Target: DUF4426 domain-containing protein from an unclassified Photobacterium (the sequence may be a single domain of it).

Target sequence: MKQLLVALIVLCSMSFPVSAEQLKNIGELEVHYSTFPSTFLTPDVAKTYRIQRSRYSALINVTVLDTSAEGKPAVAALVKGTARNLIGNQKDLNFREIREGDAIYYIAELTHANEERFRFNIDVSRQSTNGNIQFEQTYFSE

Starting minibinder sequence: GELKERKMTVKLKDGKTVTVKIRYYEDSEDSTYYVYVYDDDGELIKEYEVKSLSLFEIFQIIISLQ

Backbone model:
Amino acid sequence: MKQLLVALIVLCSMSFPVSAEQLKNIGELEVHYSTFPSTFLTPDVAKTYRIQRSRYSALINVTVLDTSAEGKPAVAALVKGTARNLIGNQKDLNFREIREGDAIYYIAELTHANEERFRFNIDVSRQSTNGNIQFEQTYFSE
Amino acid sequence: GELKERKMTVKLKDGKTVTVKIRYYEDSEDSTYYVYVYDDDGELIKEYEVKSLSLFEIFQIIISLQ
């Protein structure tokens, strides 16, 4: 019997050495976020969504669920953000909405150097609900 | 078809990492993807197969590690 380990993308924000947060509640919204190398996509999926696969790029995914509705359906939201490296260079994150069935994903591509660390600042809003996600991630080009 | 492999590293809550490898045969009519998860000691802790690797399946793999 295989055991599933609880996995979390580690977030290093501000003054706390914390495990990566991949879920944040913002009012009635449940916001899930993750990041992974663009090379994790198969060529077919990357082609379908016009994502460039490269060892120098990563994807950031944000998914917004409405907990006030039955079944916590995915809902559209405004997702904006930046990634700032340790020397202060900032990149704007251009989130595209991608729909698969009832799922709604907001995906941004981020180019990075080997061992480059970014601090993320992502705003999520829907109707009168607004919130912010902050996390840190180091990327490797292998 | 030729066997291909993709991998990523995921950092767990406790600071440990796991490696996820996905293997598949390129240009095969059978779209089976073989998923393997290893701990940071190199021990296989999870394996299974999926018929497709859409964005949904990729995110389900990532979520299941958490």
């Amino acid at each position: 019997m295989k055991q599933l380990l609880v996995a979390l993308i580690v977030l290093c924000s501000m003054s706390f050495p914390v495990s990566a947060e991949q879920l944040k509640n913002i009012g009635e919204l449940e916001v899930h976020y993750s990041t992974f190398p663009s090379t994790f996509l198969t060529p077919d999926v990357a082609k379908t969504y016009r994502i460039q696969r490269s060892r120098y790029s990563a994807l950031i995914n944000v998914t917004v669920l409405d907990t006030s509705a039955e079944g916590k359906p995915a809902v559209a939201a405004l997702v904006k953000g930046t990634a700032r490296n340790l020397i202060g260079n900032q990149k704007d994150l251009n989130f595209r909405e991608i729909r698969e069935g009832d799922a709604i994903y907001y995906i941004a591509e981020l180019t990075h150097a080997n061992e480059e660390r970014f601090r993320f600042n992502i705003d999520v809003s829907r109707q009168s609900t607004n919130g912010n996600i902050q996390f840190e991630q180091t990327y490797f080009s292998e | 078809g030729e066997l291909k492999e993709r991998k990523m590293t995921v950092k767990l809550k406790d600071g440990k990492t796991v490696t996820v490898k996905i293997r598949y045969y390129e240009d095969s009519e059978d779209s089976t993807y073989y998923v393997y998860v290893y701990d940071d000691d190199g021990e296989l802790i999870k394996e299974y197969e999926v018929k497709s690797l859409s964005l949904f399946e990729i995110f389900q793999i990532i979520i299941s590690l958490q």

The structures and binding effects below all came from prediction rather than measurement, and are best read as plausible guesses.

The first variant changed Q to N at position 66, the binder's C-terminal residue. Q66 had no contacts that could be assigned, because the model could not place the starting design on the target with confidence. The variant scored above the start and became the baseline. It took up a defined position, with N66 hydrogen bonding to the backbone of target E21. Asparagine carries the same amide as glutamine on a shorter, less flexible side chain, which may have suited a backbone partner lying close by.

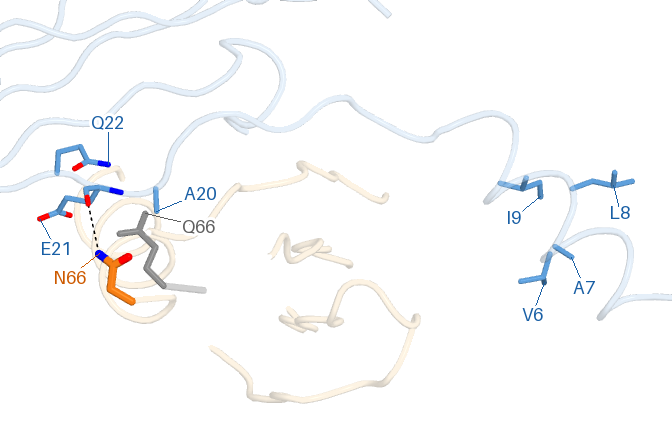
Q to N at position 66 near target A20, E21 and Q22, with the old side chain in gray, the new one in orange and target residues in blue. The close-ups each come from a single predicted structure, whose polar contacts are dashed; the text goes by what most predictions agree on, which may be fewer bonds.

In the binder's helix, I was changed to L at position 62, where the isoleucine rested against target F36. Predicted affinity was about the same, and the baseline stayed as it was. L62 only grazed target E21, S34 and F36, while binder K11 picked up a contact with target P17. The two side chains are equal in size and similarly hydrophobic, and the small losses and gains may have cancelled.

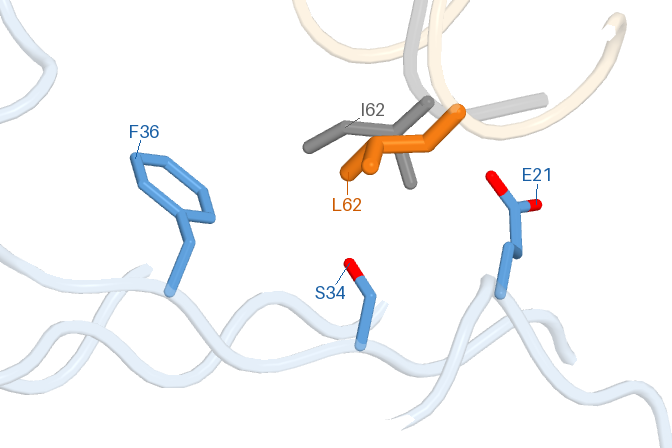
I to L at position 62, with target E21, S34 and F36.

The binder's last residue was changed from N to Y at position 66. The asparagine had supplied the hydrogen bond to the backbone of target E21. This variant came out behind in the prediction, so N66 was kept. No reliable binding arrangement emerged. Tyrosine can also form hydrogen bonds, but its hydroxyl sits at the far end of a large ring. Taken with the glutamine result, this suggested that the site favored a polar group with a short reach.

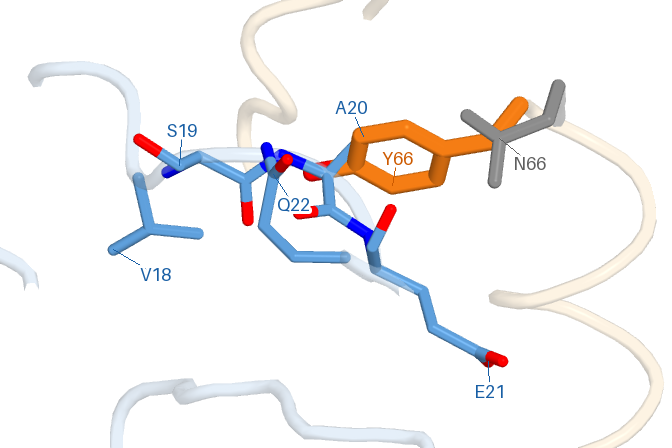
Y in place of N at position 66, overlaid on the baseline complex beside target residues V18 through Q22.

In the loop after the binder's first strand, K was changed to I at position 13. The lysine had only brushed target E21 and Q22. The variant scored far below the baseline and was dropped, and the model no longer settled on a placement. So light a contact did not explain so large an effect. The lysine may have offered a longer-range attraction to target E21, or a branched hydrophobic residue may have suited the binder's loop poorly.

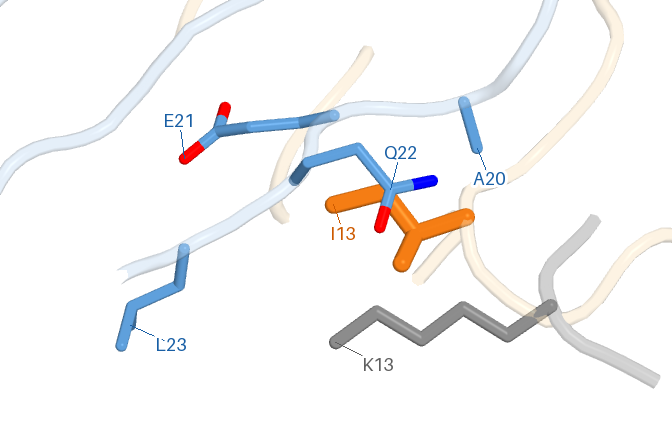
K to I at position 13, superimposed on the baseline complex near target A20, E21, Q22 and L23.

One variant combined T to M at position 9 with L to K at position 53. T9, in the binder's first strand, lay against target P17 and made a backbone-to-backbone hydrogen bond with target V18. Binder L53, in a loop, was at the edge of contact with target T42 and V45. Together the replacements were expected to hurt binding, and neither was kept. The predicted placement became uncertain. Losing threonine's preference for strands could have mattered, as could putting a charge near target V45, but the two effects could not be separated.

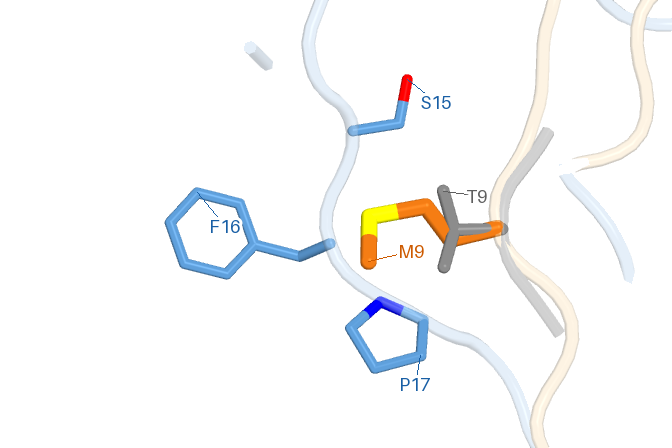
T to M at position 9, laid over the baseline complex with target S15, F16 and P17.

Further along the first strand, K was changed to H at position 11. The backbone of binder K11 hydrogen bonded to the backbone of target V18 and A20. Predicted affinity was lower, and the replacement was discarded. The model gave no dependable complex to inspect. Histidine has the same backbone groups as lysine, so the side chain presumably acted indirectly, perhaps because its polar ring fitted poorly beside the paired chains.

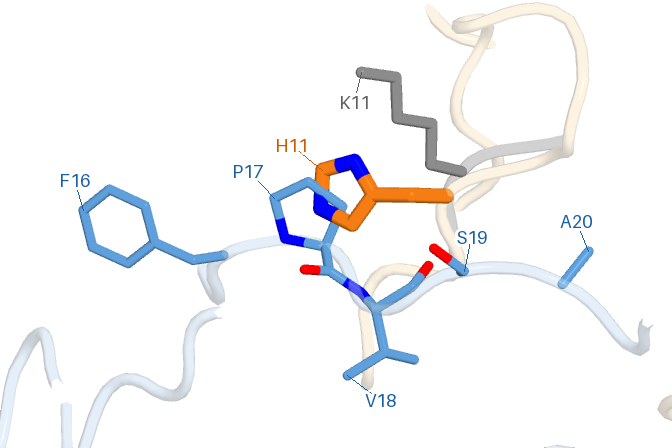
K to H at position 11, overlaid on the baseline complex along target residues F16 through A20.

Two neighbors in that strand were replaced together, K to L at position 11 and L to N at position 12. Binder K11 made the backbone bonds to target V18 and A20, and binder L12 had only a glancing contact with target A20. The variant came out far ahead in the prediction, and both replacements entered the baseline. L11 kept the backbone bonds and added side-chain packing against target P17. N12 remained marginal to target A20, and binder I58 lost its contact with target F36. Leucine may have offered the proline a better nonpolar surface than lysine or histidine did, but neither replacement was tried alone, so the gain belonged to the pair.

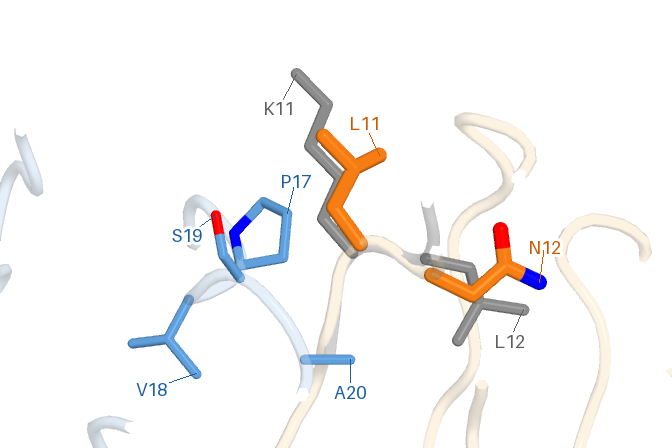
K to L at position 11 and L to N at position 12, with target P17, V18, S19 and A20.

Also in the first strand, M was changed to Y at position 8. The methionine nestled against target F36, P37 and F40. Predicted affinity was much lower, so M8 stayed. The variant could not be placed with any assurance. Methionine is flexible and can mold itself to a cluster of rings, whereas tyrosine is rigid, wider and tipped with a polar group. It probably could not fit the same hydrophobic space.

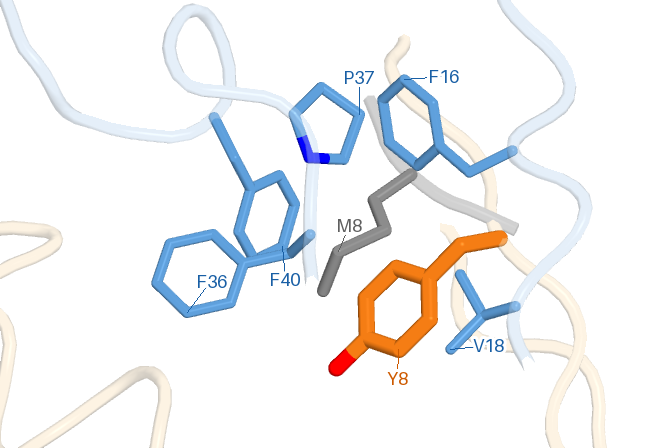
M to Y at position 8, with target F16, V18, F36, P37 and F40.

In the binder's second strand, Y was changed to L at position 24. The tyrosine lay against target T42. This replacement was expected to hurt binding badly and was not carried forward. The model lost confidence in where the binder sat. Leucine is shorter and lacks a flat aromatic face, so it may have failed to cover target T42 or to support the binder's own fold at that point.

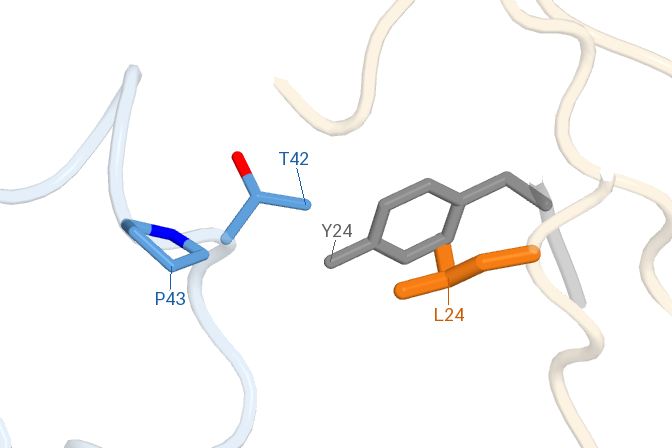
Y to L at position 24, with target T42 and P43.

At the start of the binder's helix, L was changed to F at position 55. The leucine sat among target V45, Y49, I98, E100 and Y105, and its backbone hydrogen bonded to target E100. The variant scored far below the baseline, which kept L55. F55 still contacted target Y49, I98, E100 and Y105 and also reached F36, L41, I51 and I107, but it lost V45 and the hydrogen bond. Elsewhere, binder Y33 gained packing and binder L53 a backbone bond with target T42, and binder I58 regained target F36. Binder L11 left target P17, and binder R6 moved away from target R53. The larger ring seemed to have reseated the binder, and touching more of the target evidently did not mean a better fit.

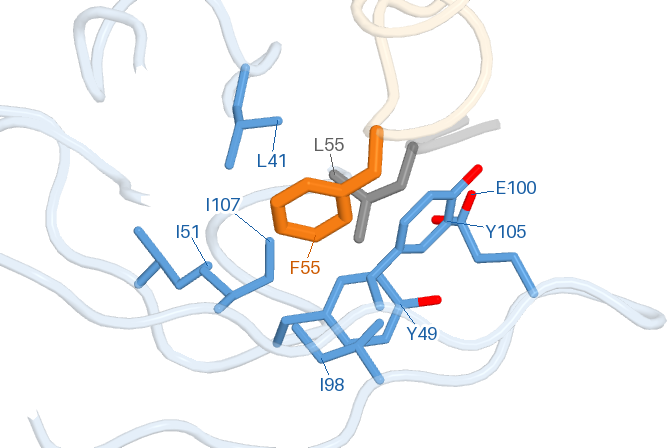
L to F at position 55, with target L41, Y49, I51, I98, E100, Y105 and I107.

Another variant changed L to R at position 55, again replacing the leucine that lay among target V45, Y49, I98, E100 and Y105. It fell far behind in the prediction and was set aside. No trustworthy placement was found. Although target E100 could in principle pair with arginine, the pocket was mostly hydrophobic, and burying a long charged side chain there was probably costly. With the phenylalanine result, this pointed to a site that selected for both size and nonpolar character.

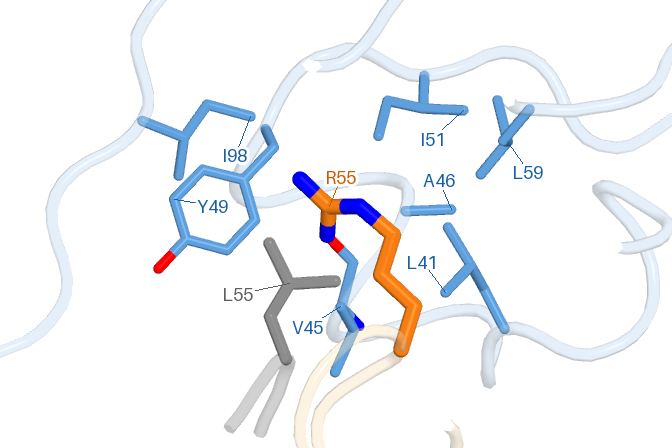
L to R at position 55, superimposed on the baseline complex with target L41, V45, A46, Y49, I51, L59 and I98.

Near the other end of the helix, I was changed to R at position 63. The isoleucine leaned against target E21. Predicted affinity was much higher, and R63 joined the baseline. The arginine kept the packing with target E21 and added a salt bridge to it, while binder I62 gained a contact with target F40. Isoleucine had offered the acidic side chain no polar partner. Arginine likely suited it by supplying both a nonpolar stem and an opposite charge.

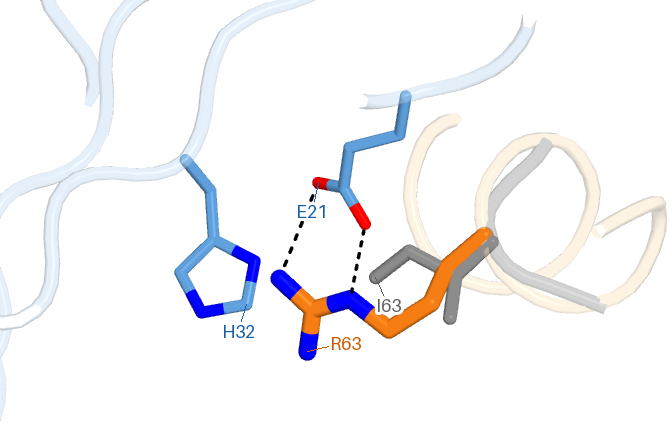
I to R at position 63, with target E21 and H32.

Early in the first strand, R was changed to V at position 6. The binder's arginine rested on target F40, but it also lay close to target R53, another positive charge. The replacement was expected to help binding and was carried forward. V6 held on to target F40 and also made contact with target T42. Relief of charge repulsion was a likely reason, and valine's compact, strand-favoring side chain may have contributed.

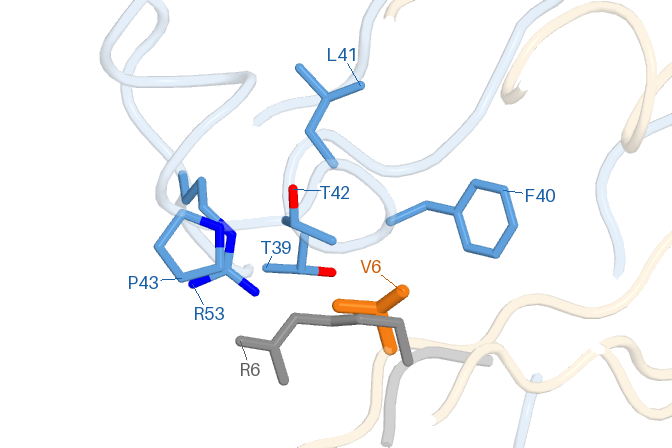
R to V at position 6, with target T39, F40, L41, T42, P43 and R53.

In the loop just before the helix, S was changed to L at position 54. The serine hydrogen bonded to target E100. The variant scored level with the baseline, and S54 was retained. L54 lay against target E100 without the hydrogen bond, while binder L55 lost its packing with that residue and binder V6 lost target T42. The new contact appeared roughly to offset what was given up.

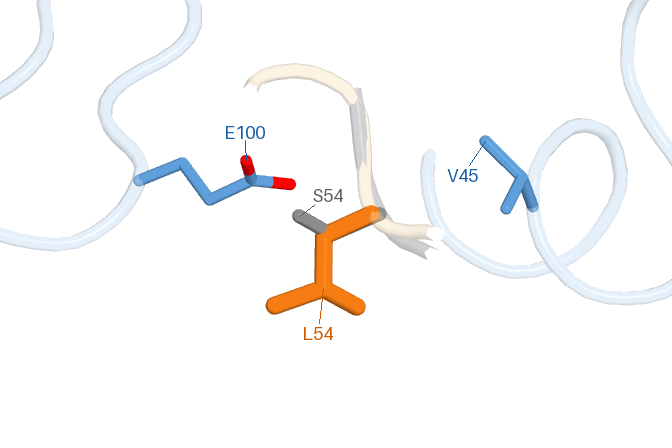
S to L at position 54, with target V45 and E100.

In the binder's third strand, Y was changed to F at position 33. The tyrosine only skimmed target T42. Predicted affinity was essentially unchanged, and the baseline kept Y33. F33 was just as peripheral, and binder N66 lost its packing against target A20. The tyrosine hydroxyl apparently contributed little.

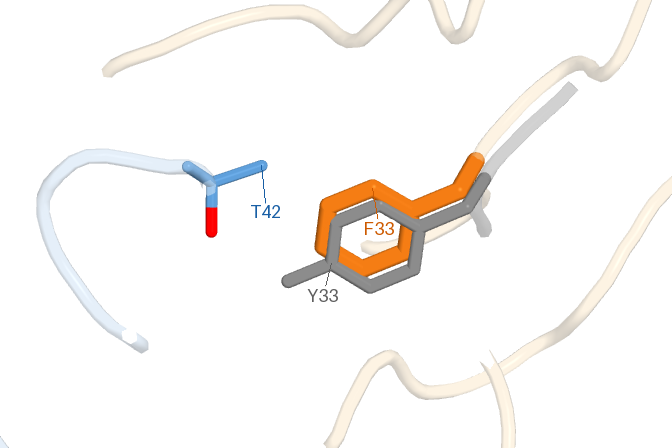
Y to F at position 33, with target T42.

Back in the second strand, Y was changed to W at position 24, where the tyrosine covered target T42. The variant came out about even in the prediction and was not adopted. W24 kept target T42 and extended to P43, and binder L53 also came to rest on target T42. Since tryptophan was tolerated and leucine was not, a large aromatic ring seemed to be what mattered, with no evident return on further bulk.

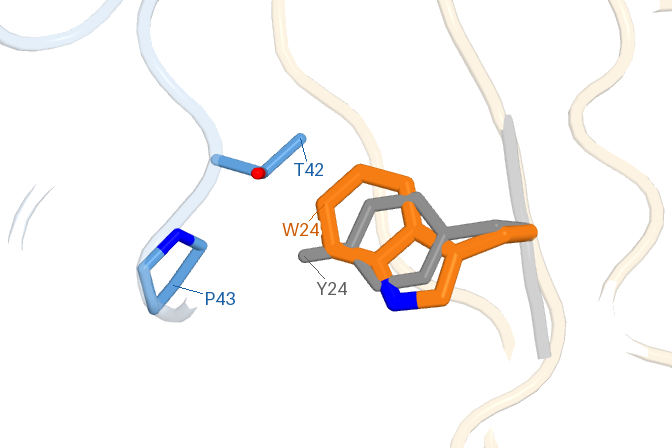
Y to W at position 24, with target T42 and P43.

The best design overall carried R to V at position 6, K to L at position 11, L to N at position 12, I to R at position 63 and Q to N at position 66. It scored far above the start, and its interface was predicted with confidence.

Final sequence: GELKEVKMTVLNKDGKTVTVKIRYYEDSEDSTYYVYVYDDDGELIKEYEVKSLSLFEIFQIIRSLN

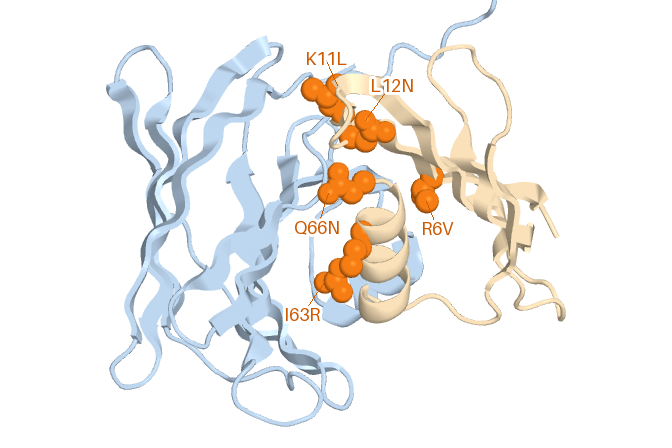
The whole final complex, with the target in pale blue, the binder in pale orange and the side chains that differ from the start as orange spheres.

Taken together, the predictions favored a binder that covered the target's hydrophobic surface with closely fitting side chains. Binder position 55 did best with leucine in the pocket around target V45, Y49, I98 and Y105, and position 8 with flexible methionine against target F36, P37 and F40. Binder V20, I22, I58 and I62 also met target F40, and binder F59 lay against target F36, N61, Y105 and I107, although of these only position 62 was varied. Beside target T42, the model preferred a large aromatic residue at binder position 24 and a small uncharged one at position 6.

Around that core, the predictions favored well-matched polar contacts. Binder T9 and L11 paired through their backbones with the target's V18 to A20 stretch, with L11 and N12 favored as a pair. Binder S54 and the backbone of L55 and F56 hydrogen bonded to target E100. Target E21 was best served by a positive side chain at binder position 63 and a short amide at position 66. The changes to avoid, by these predictions, were bulky rings at binder positions 8, 55 and 66, a charge at 55, histidine at 11, isoleucine in place of K13, loss of the ring at 24, and a positive charge next to target R53.